Biochemist: The target is an ArsC family transcriptional regulator from Chlamydiia, possibly a single domain of it, and the binder is an antibody Fv.

Target: MKLYVYDKCSTCKKAISFLKRIECEVIIENIKKNPPTEDELFAMLTFFNGNKKKLINTSGLLYKELNLKEKIETMETKELISLLSKNGMLIKRPFLISQNRGLVGFKEEEWQQFFKPKLRP

Starting antibody: VH: QVQLVQSGAEVKKPGASVKVSCKASGYNLDDLLFHWVRQAPGQGLEYMGWINFDSGETNYAQKFQGRVTMTRDTSISTVYMEVRRLRSDDTAVYYCATENYFLDVWGQGTLVTVSS VL: DIVMTQSPSSLSASVGDRVTITCRASQNIHINLHWYQHEPGKAPKLLIYAISRLKGGVTSRFSGSGSGTDFTLTISTLQPEDFATYYCLQSAGKIPTFGGGTKVDIK

Predicted structure:
């Protein structure tokens, strides 16, 4: 299981703290230096039923500069994935992925449900 | 990465049970699903069910509910698939598979022959 | 369970032909559609995942398209090694399901 984070991201820090509390070890990657691969982004997109907006960090300057708000729904999937794999700061973070599922962003309730089989005192 | 090695071919009589093993080698089996798929002679691929290696949770295709049990032994990195009350139409090659995001790692297959 | 209807069930083709295989899902499966090649005596081989993404190491003669419920696998220029049975697989439901398969035979 891998967790892609950015070191200045407060929601990423919450996710790391959550994993520490449940004693779950994951491989931590810097999302800017080592963004998710195209395969990982395609997999995450399948986990979210093709919802492209789920994968995208909409609060950054590059999102606005590229005018992605108007383009997301009509952009070819492979073009979007290629763009994200080369621009880690465009990717919604924290980005947690396993071989068969994943999460983007941090919400305590979503993370509790995701890790339900591993929850311990 | 992950490699899957299945137990050898078996010959069974109708009414018996068979238990096929699938041993995984490689990194981090945590949260992996293991899938079982069969192919009877002259037939297509038929999905049977999956087991979560970590939690032991199972889901079976409707056709196999009540006759198939999937288990795992985490200490030896092995999953098992058992078919009870065998019939001649259970003769098939049985595959275990796991995902590297999609079903792309497969065992070599195990031929199970059910004959009187 | 989601039913996958694949057509044709078999076809005969020559080396060099363009081959098209279709798969229809009983409900919207979004992008959760994958294509496999299966030769007798071997394990199935993943060709394409998420409708159109080519698995690494797979020849670009294979391509996939479609959306929602209707999907197509295309072999642009059939080669001797492409004579096999092809399956679609959906991963949208709790239980994946295969299409019935398409056997591609040499004419």
């Amino acid at each position: 299981m891998k967790l892609y984070v950015y070191d200045k991201c407060s929601t990423c820090k919450k996710a790391i703290s959550f994993l520490k509390r449940i004693e779950c070890e994951v491989i931590i990657e810097n999302i800017k230096k080592n963004p998710p691969t195209e395969d990982e982004l395609f997999a995450m997109l399948t986990f979210f039923n093709g919802n492209k907006k789920k994968l995208i960090n909409t609060s950054g300057l590059l999102y606005k500069e590229l005018n992605l708000k108007e383009k997301i729904e009509t952009m070819e999937t492979k073009e979007l994935i290629s763009l994200l794999s080369k621009n880690g700061m465009l990717i919604k973070r924290p980005f947690l992925i396993s071989q068969n599922r994943g999460l983007v962003g941090f919400k305590e309730e979503e993370w509790q449900q995701f890790f339900k089989p591993k929850l311990r005192p | 990465q992950v490699q899957l090695v299945q137990s050898g071919a078996e010959v069974k009589k109708p009414g018996a049970s068979v238990k096929v093993s699938c041993k995984a080698s490689g990194y981090n089996l945590d949260d992996l699903l293991f899938h079982w798929v069969r192919q009877a002679p002259g037939q297509g691929l038929e999905y049977m069910g999956w087991i979560n290696f970590d939690s032991g949770e199972t889901n079976y295709a409707q056709k196999f509910q009540g006759r198939v049990t999937m288990t795992r032994d985490t200490s030896i990195s092995t999953v098992y698939m058992e078919v009870r009350r065998l019939r001649s139409d259970d003769t098939a090659v049985y595959y275990c598979a796991t995902e590297n995001y999609f079903l792309d790692v497969w065992g070599q297959g195990t031929l199970v022959t059910v004959s009187s | 369970d989601i039913v996958m209807t694949q057509s044709p069930s078999s076809l005969s083709a020559s080396v060099g032909d363009r081959v098209t295989i279709t798969c229809r899902a009983s409900q919207n499966i979004h992008i959760n559609l994958h294509w496999y090649q299966h030769e007798p005596g071997k394990a199935p081989k993943l060709l394409i995942y998420a409708i159109s993404r080519l698995k690494g190491g797979v020849t670009s003669r294979f391509s996939g398209s479609g959306s929602g419920t209707d999907f197509t696998l295309t072999i642009s220029t059939l080669q001797p090694e492409d004579f096999a049975t092809y399956y679609c697989l959906q991963s949208a439901g709790k239980i994946p399901t295969f299409g019935g398969g398409t056997k591609v035979d040499i004419k």

Where do they meet?

Structural biologist: The site spans the target's helix and loop from Glu38 to Gly50, the stretch from Ile97 to Arg101, Met1, and the region around Lys118. All structures and binding outcomes here are computed, and none comes from an experiment. Numbering is sequential along each chain.

Biochemist: What does the first round, heavy-chain E57A, do?

Structural biologist: Glu57 has no stable target contact, yet computed binding goes down sharply. No reliable pose emerges, and the contacts don't explain why.

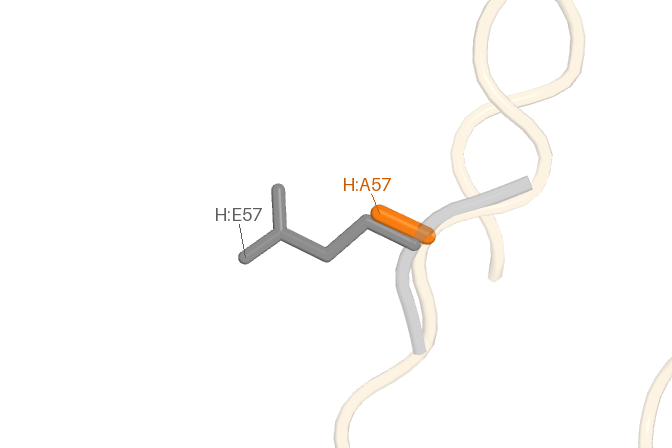
Heavy-chain E57A, old side chain gray and new orange, with no target residue (blue in other close-ups) near enough to draw. Only one of the repeated predictions is pictured each time, with dashes for its possible hydrogen bonds; the text follows the consensus of the predictions, so the two can differ.

Biochemist: What about heavy-chain D31N, L32K and F102I together?

Structural biologist: Asp31 forms a salt bridge with target Arg101, hydrogen-bonds to Ser98 and Asn100, and touches Met1. Leu32 meets target Gln99, and Phe102 target Ala43 and Thr46. The variant is predicted to bind far worse and can't be placed reliably, so no single mutation can be blamed.

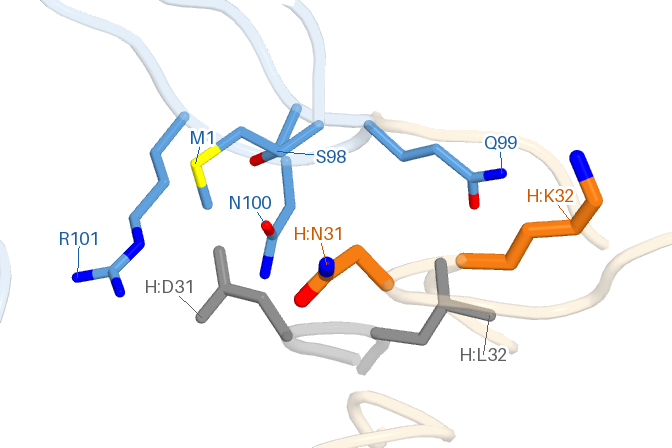
Heavy-chain D31N and L32K with target Met1, Ser98, Gln99, Asn100 and Arg101.

Biochemist: And light-chain R53Q with S91D?

Structural biologist: Arg53 pairs with target Glu38 and Asp39 and rests against Phe42, while Ser91 has no lasting contact. Computed binding goes far down, leaving the pose uncertain. Removing a positive charge and adding a negative one may suit that acidic patch poorly.

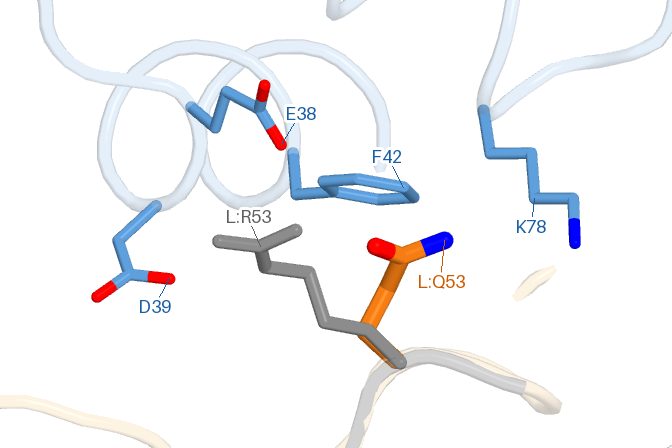
Light-chain R53Q with target Glu38, Asp39, Phe42 and Lys78.

Biochemist: How does heavy-chain Y101N fare?

Structural biologist: Tyr101 lies against target Glu40, Ala43, Ile97, Ser98 and Gln99, hydrogen-bonding to Glu40 and, through its backbone, Gln99. The mutant is predicted to bind much worse, with no dependable pose. Asparagine is probably too small to fill the ring's place.

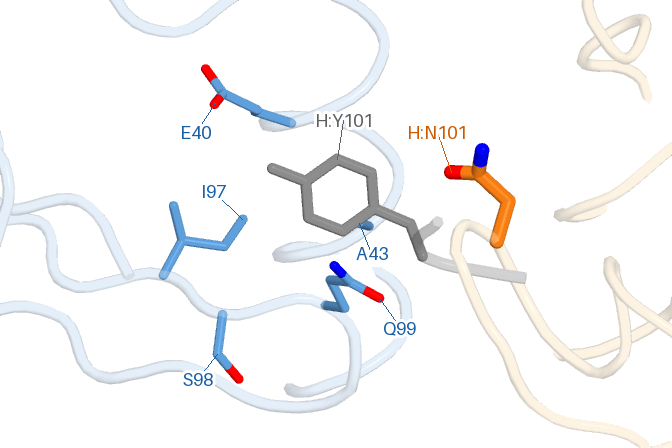
Heavy-chain Y101N with target Glu40, Ala43, Ile97, Ser98 and Gln99.

Biochemist: What happens with heavy-chain N52Y and light-chain A92Y?

Structural biologist: Neither original residue holds a target contact. Computed binding goes up, and this replaces the starting design as the reference for later mutations. Heavy-chain Tyr52 hydrogen-bonds to target Arg101 and touches Pro117, while light-chain Tyr92 meets target Asn49. The larger side chains seem to bridge gaps, though their contributions can't be separated.

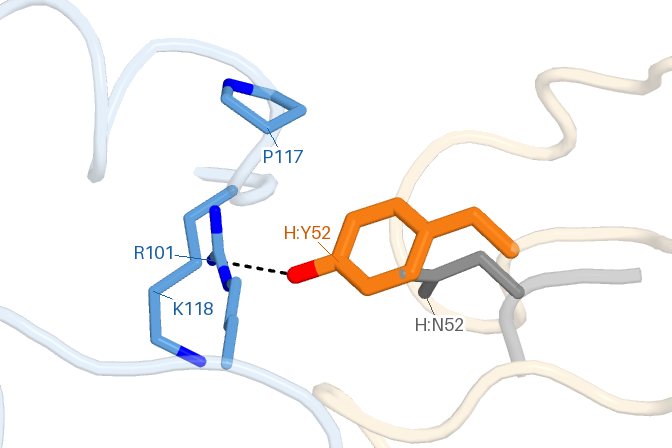
Heavy-chain N52Y with target Arg101, Pro117 and Lys118.

Biochemist: And heavy-chain N28S?

Structural biologist: Asn28 has no regular partner on the target. The mutant is predicted to bind better and becomes the reference. Ser28 has none either, but heavy-chain Asp30 gains a hydrogen bond to the backbone of target Met1, and heavy-chain Tyr52 reaches target Lys118. Perhaps the loop settles differently.

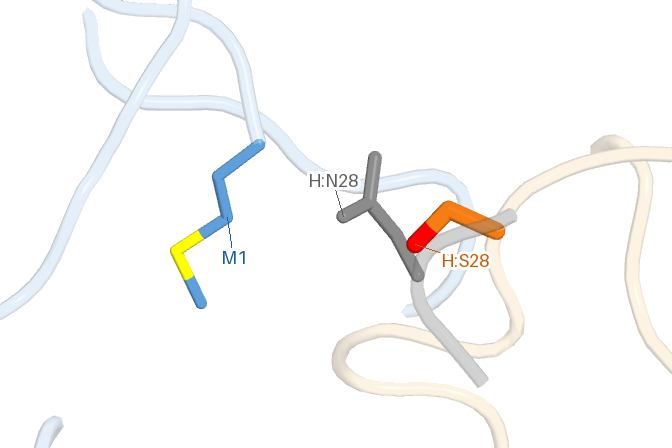
Heavy-chain N28S with target Met1.

Biochemist: What does light-chain S91E do?

Structural biologist: Ser91 still lacks a stable contact. Computed binding stays about level, so the reference stands. Glu91 finds no partner either. Heavy-chain Ser55 now touches target Arg120, and light-chain Asn32 hydrogen-bonds to the backbone of target Thr46, without evident benefit.

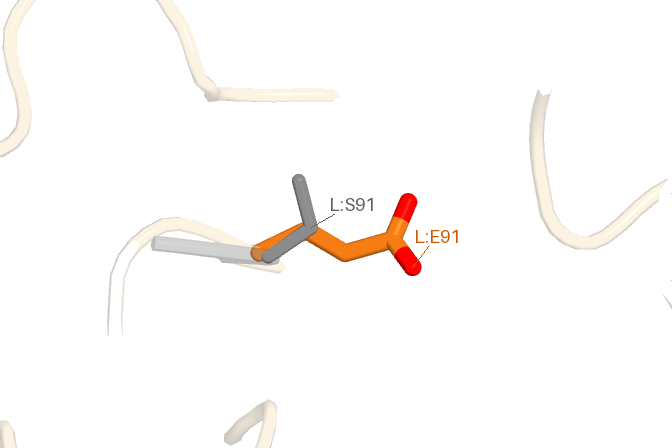
Light-chain S91E, with no target residue near enough to draw.

Biochemist: What about the round combining heavy-chain E57A, E99N and L103I?

Structural biologist: Glu57 now grazes target Pro117, Glu99 rests against target Gln99 and Asn100, and Leu103 has no lasting contact. Computed binding goes up, and all three mutations join the reference. Asn99 only brushes those same partners, and Ala57 and Ile103 hold none, so the contacts don't explain the gain. E57A alone fared badly in the starting design, so its effect may depend on context.

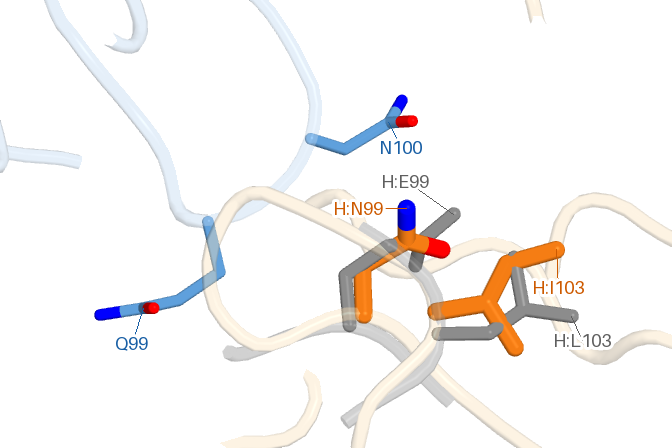
Heavy-chain E99N and L103I with target Gln99 and Asn100.

Biochemist: And heavy-chain D31Y with light-chain H30Y?

Structural biologist: Asp31 has its polar bonds to target Ser98, Asn100 and Arg101, and His30 touches target Asn49. This variant is predicted to bind far worse. Light-chain Tyr30 keeps that contact, but heavy-chain Tyr31 lies against target Met1, Cys24 and Phe115, and heavy-chain Tyr52 loses its hydrogen bond to target Arg101. The broken polar network is the likely cause.

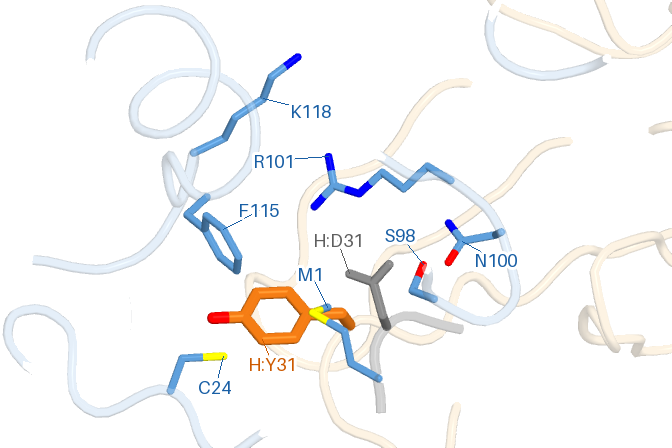
Heavy-chain D31Y with target residues including Met1, Cys24, Arg101 and Phe115.

Biochemist: What does light-chain R53Q do alone?

Structural biologist: Arg53 has salt bridges to target Glu38 and Asp39 and touches Phe42. Computed binding goes down. Gln53 keeps only the contact with target Phe42, which suggests that the charge matters.

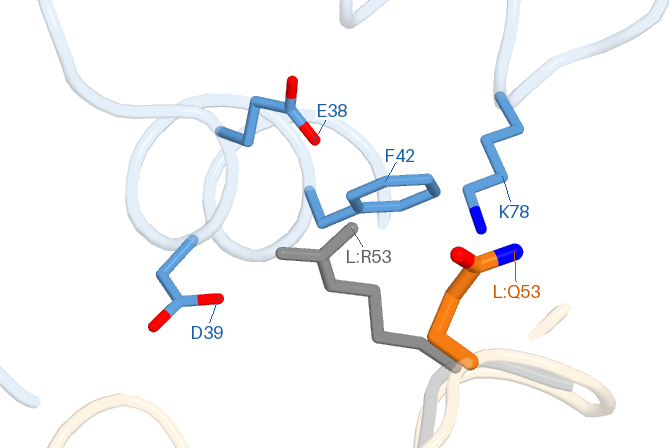
Light-chain R53Q with target Glu38, Asp39, Phe42 and Lys78.

Biochemist: How about heavy-chain D31N with S55N?

Structural biologist: Asp31 has its polar network, while Ser55 hydrogen-bonds to the backbone of target Pro117 and touches Arg120. The combination is predicted to bind worse. Asn31 merely touches target Met1, and Asn55 target Pro117. Despite contacts gained elsewhere, the lost salt bridge and hydrogen bonds probably dominate, with either mutation possibly responsible.

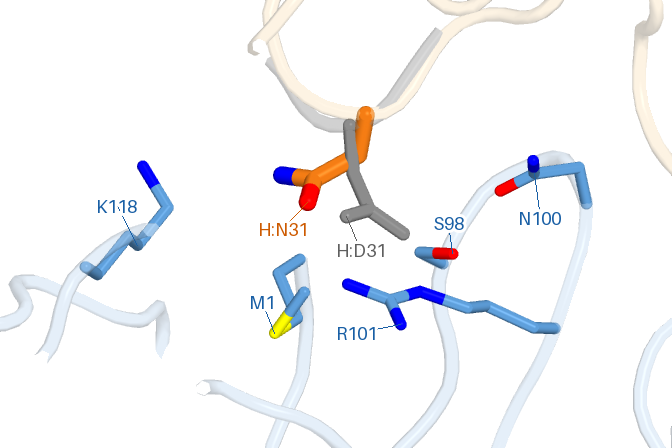
Heavy-chain D31N with target Met1, Ser98, Asn100, Arg101 and Lys118.

Biochemist: And heavy-chain D30G, D31I and Y101W?

Structural biologist: Asp30 bonds to target Met1 and Lys118, Asp31 has its network, and Tyr101 sits between target Glu40 and Gln99. Computed binding goes down steeply, and no trustworthy pose remains. Lost salt bridges and a bulkier ring could both contribute.

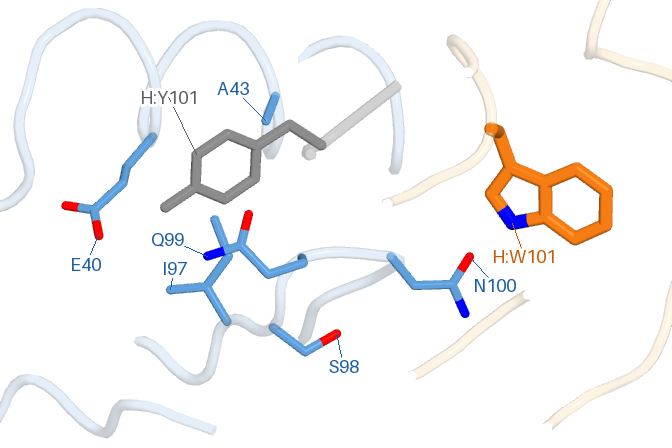
Heavy-chain Y101W with target Glu40, Ala43 and Ile97 through Asn100.

Biochemist: What comes of light-chain N32F?

Structural biologist: Asn32 hydrogen-bonds to target Asn49. The mutant is predicted to bind much worse. Phe32 touches that residue, but its ring cannot make the bond. Light-chain Ile31 trades target Leu45 for Asn49, heavy-chain Tyr101 loses its hydrogen bond to target Glu40, and heavy-chain Phe102 leaves target Ala43. The added bulk may shift the wider interface.

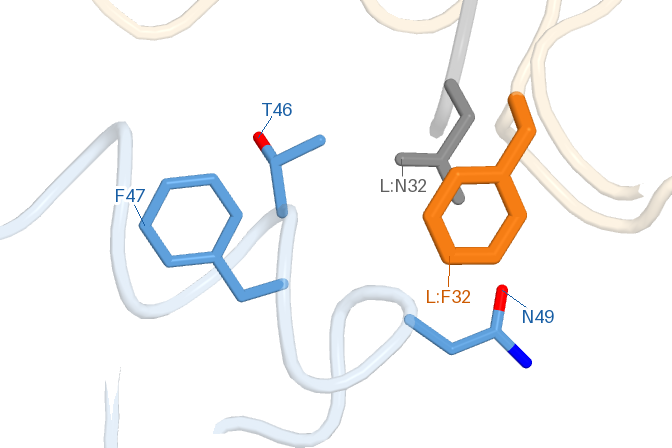
Light-chain N32F with target Thr46, Phe47 and Asn49.

Biochemist: And heavy-chain S55R together with light-chain N32F?

Structural biologist: Ser55 contacts target Pro117 and Arg120, and Asn32 bonds to target Asn49. Computed binding goes far down, with no reliable pose. N32F could account for that alone, although an arginine near target Lys118 and Arg120 might add repulsion.

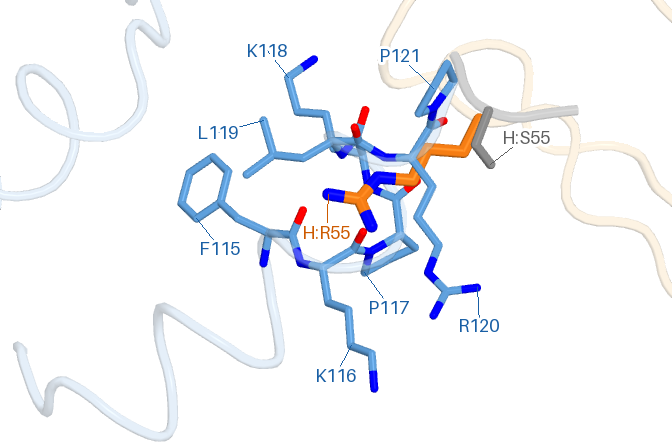
Heavy-chain S55R with target Phe115 through Pro121.

Biochemist: Which design comes out best overall?

Structural biologist: The reference from round eight, which is predicted to bind far better than the start, with a confidently modelled interface. It carries heavy-chain N28S, N52Y, E57A, E99N and L103I, plus light-chain A92Y.

Final antibody: VH: QVQLVQSGAEVKKPGASVKVSCKASGYSLDDLLFHWVRQAPGQGLEYMGWIYFDSGATNYAQKFQGRVTMTRDTSISTVYMEVRRLRSDDTAVYYCATNNYFIDVWGQGTLVTVSS VL: DIVMTQSPSSLSASVGDRVTITCRASQNIHINLHWYQHEPGKAPKLLIYAISRLKGGVTSRFSGSGSGTDFTLTISTLQPEDFATYYCLQSYGKIPTFGGGTKVDIK

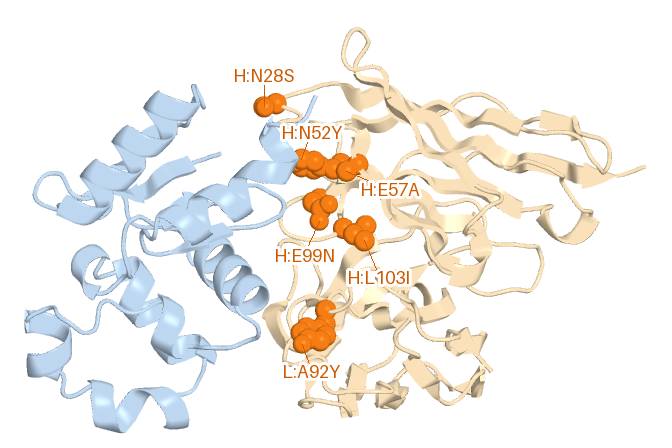
The final complex, target pale blue and binder pale orange, with side chains that differ from the start as orange spheres.

Biochemist: So what does this target want from a binder?

Structural biologist: The predictions favor matched charges: heavy-chain Asp31 against target Arg101, heavy-chain Asp30 and Asp54 against target Lys118, and light-chain Arg53 against target Glu38 and Asp39. Between those patches they favor aromatic packing on the target helix by heavy-chain Tyr101 and Phe102. Tyrosines at heavy-chain 52 and light-chain 92 are favored as a pair, and small hydrogen-bonding side chains suit light-chain 32 and probably heavy-chain 55.

They argue against neutralizing those salt bridges, shrinking heavy-chain Tyr101, or putting a bulky ring at light-chain 32. Positions without direct contacts, such as heavy-chain 28 and 57, can also move computed binding, so each needs judging in the design at hand.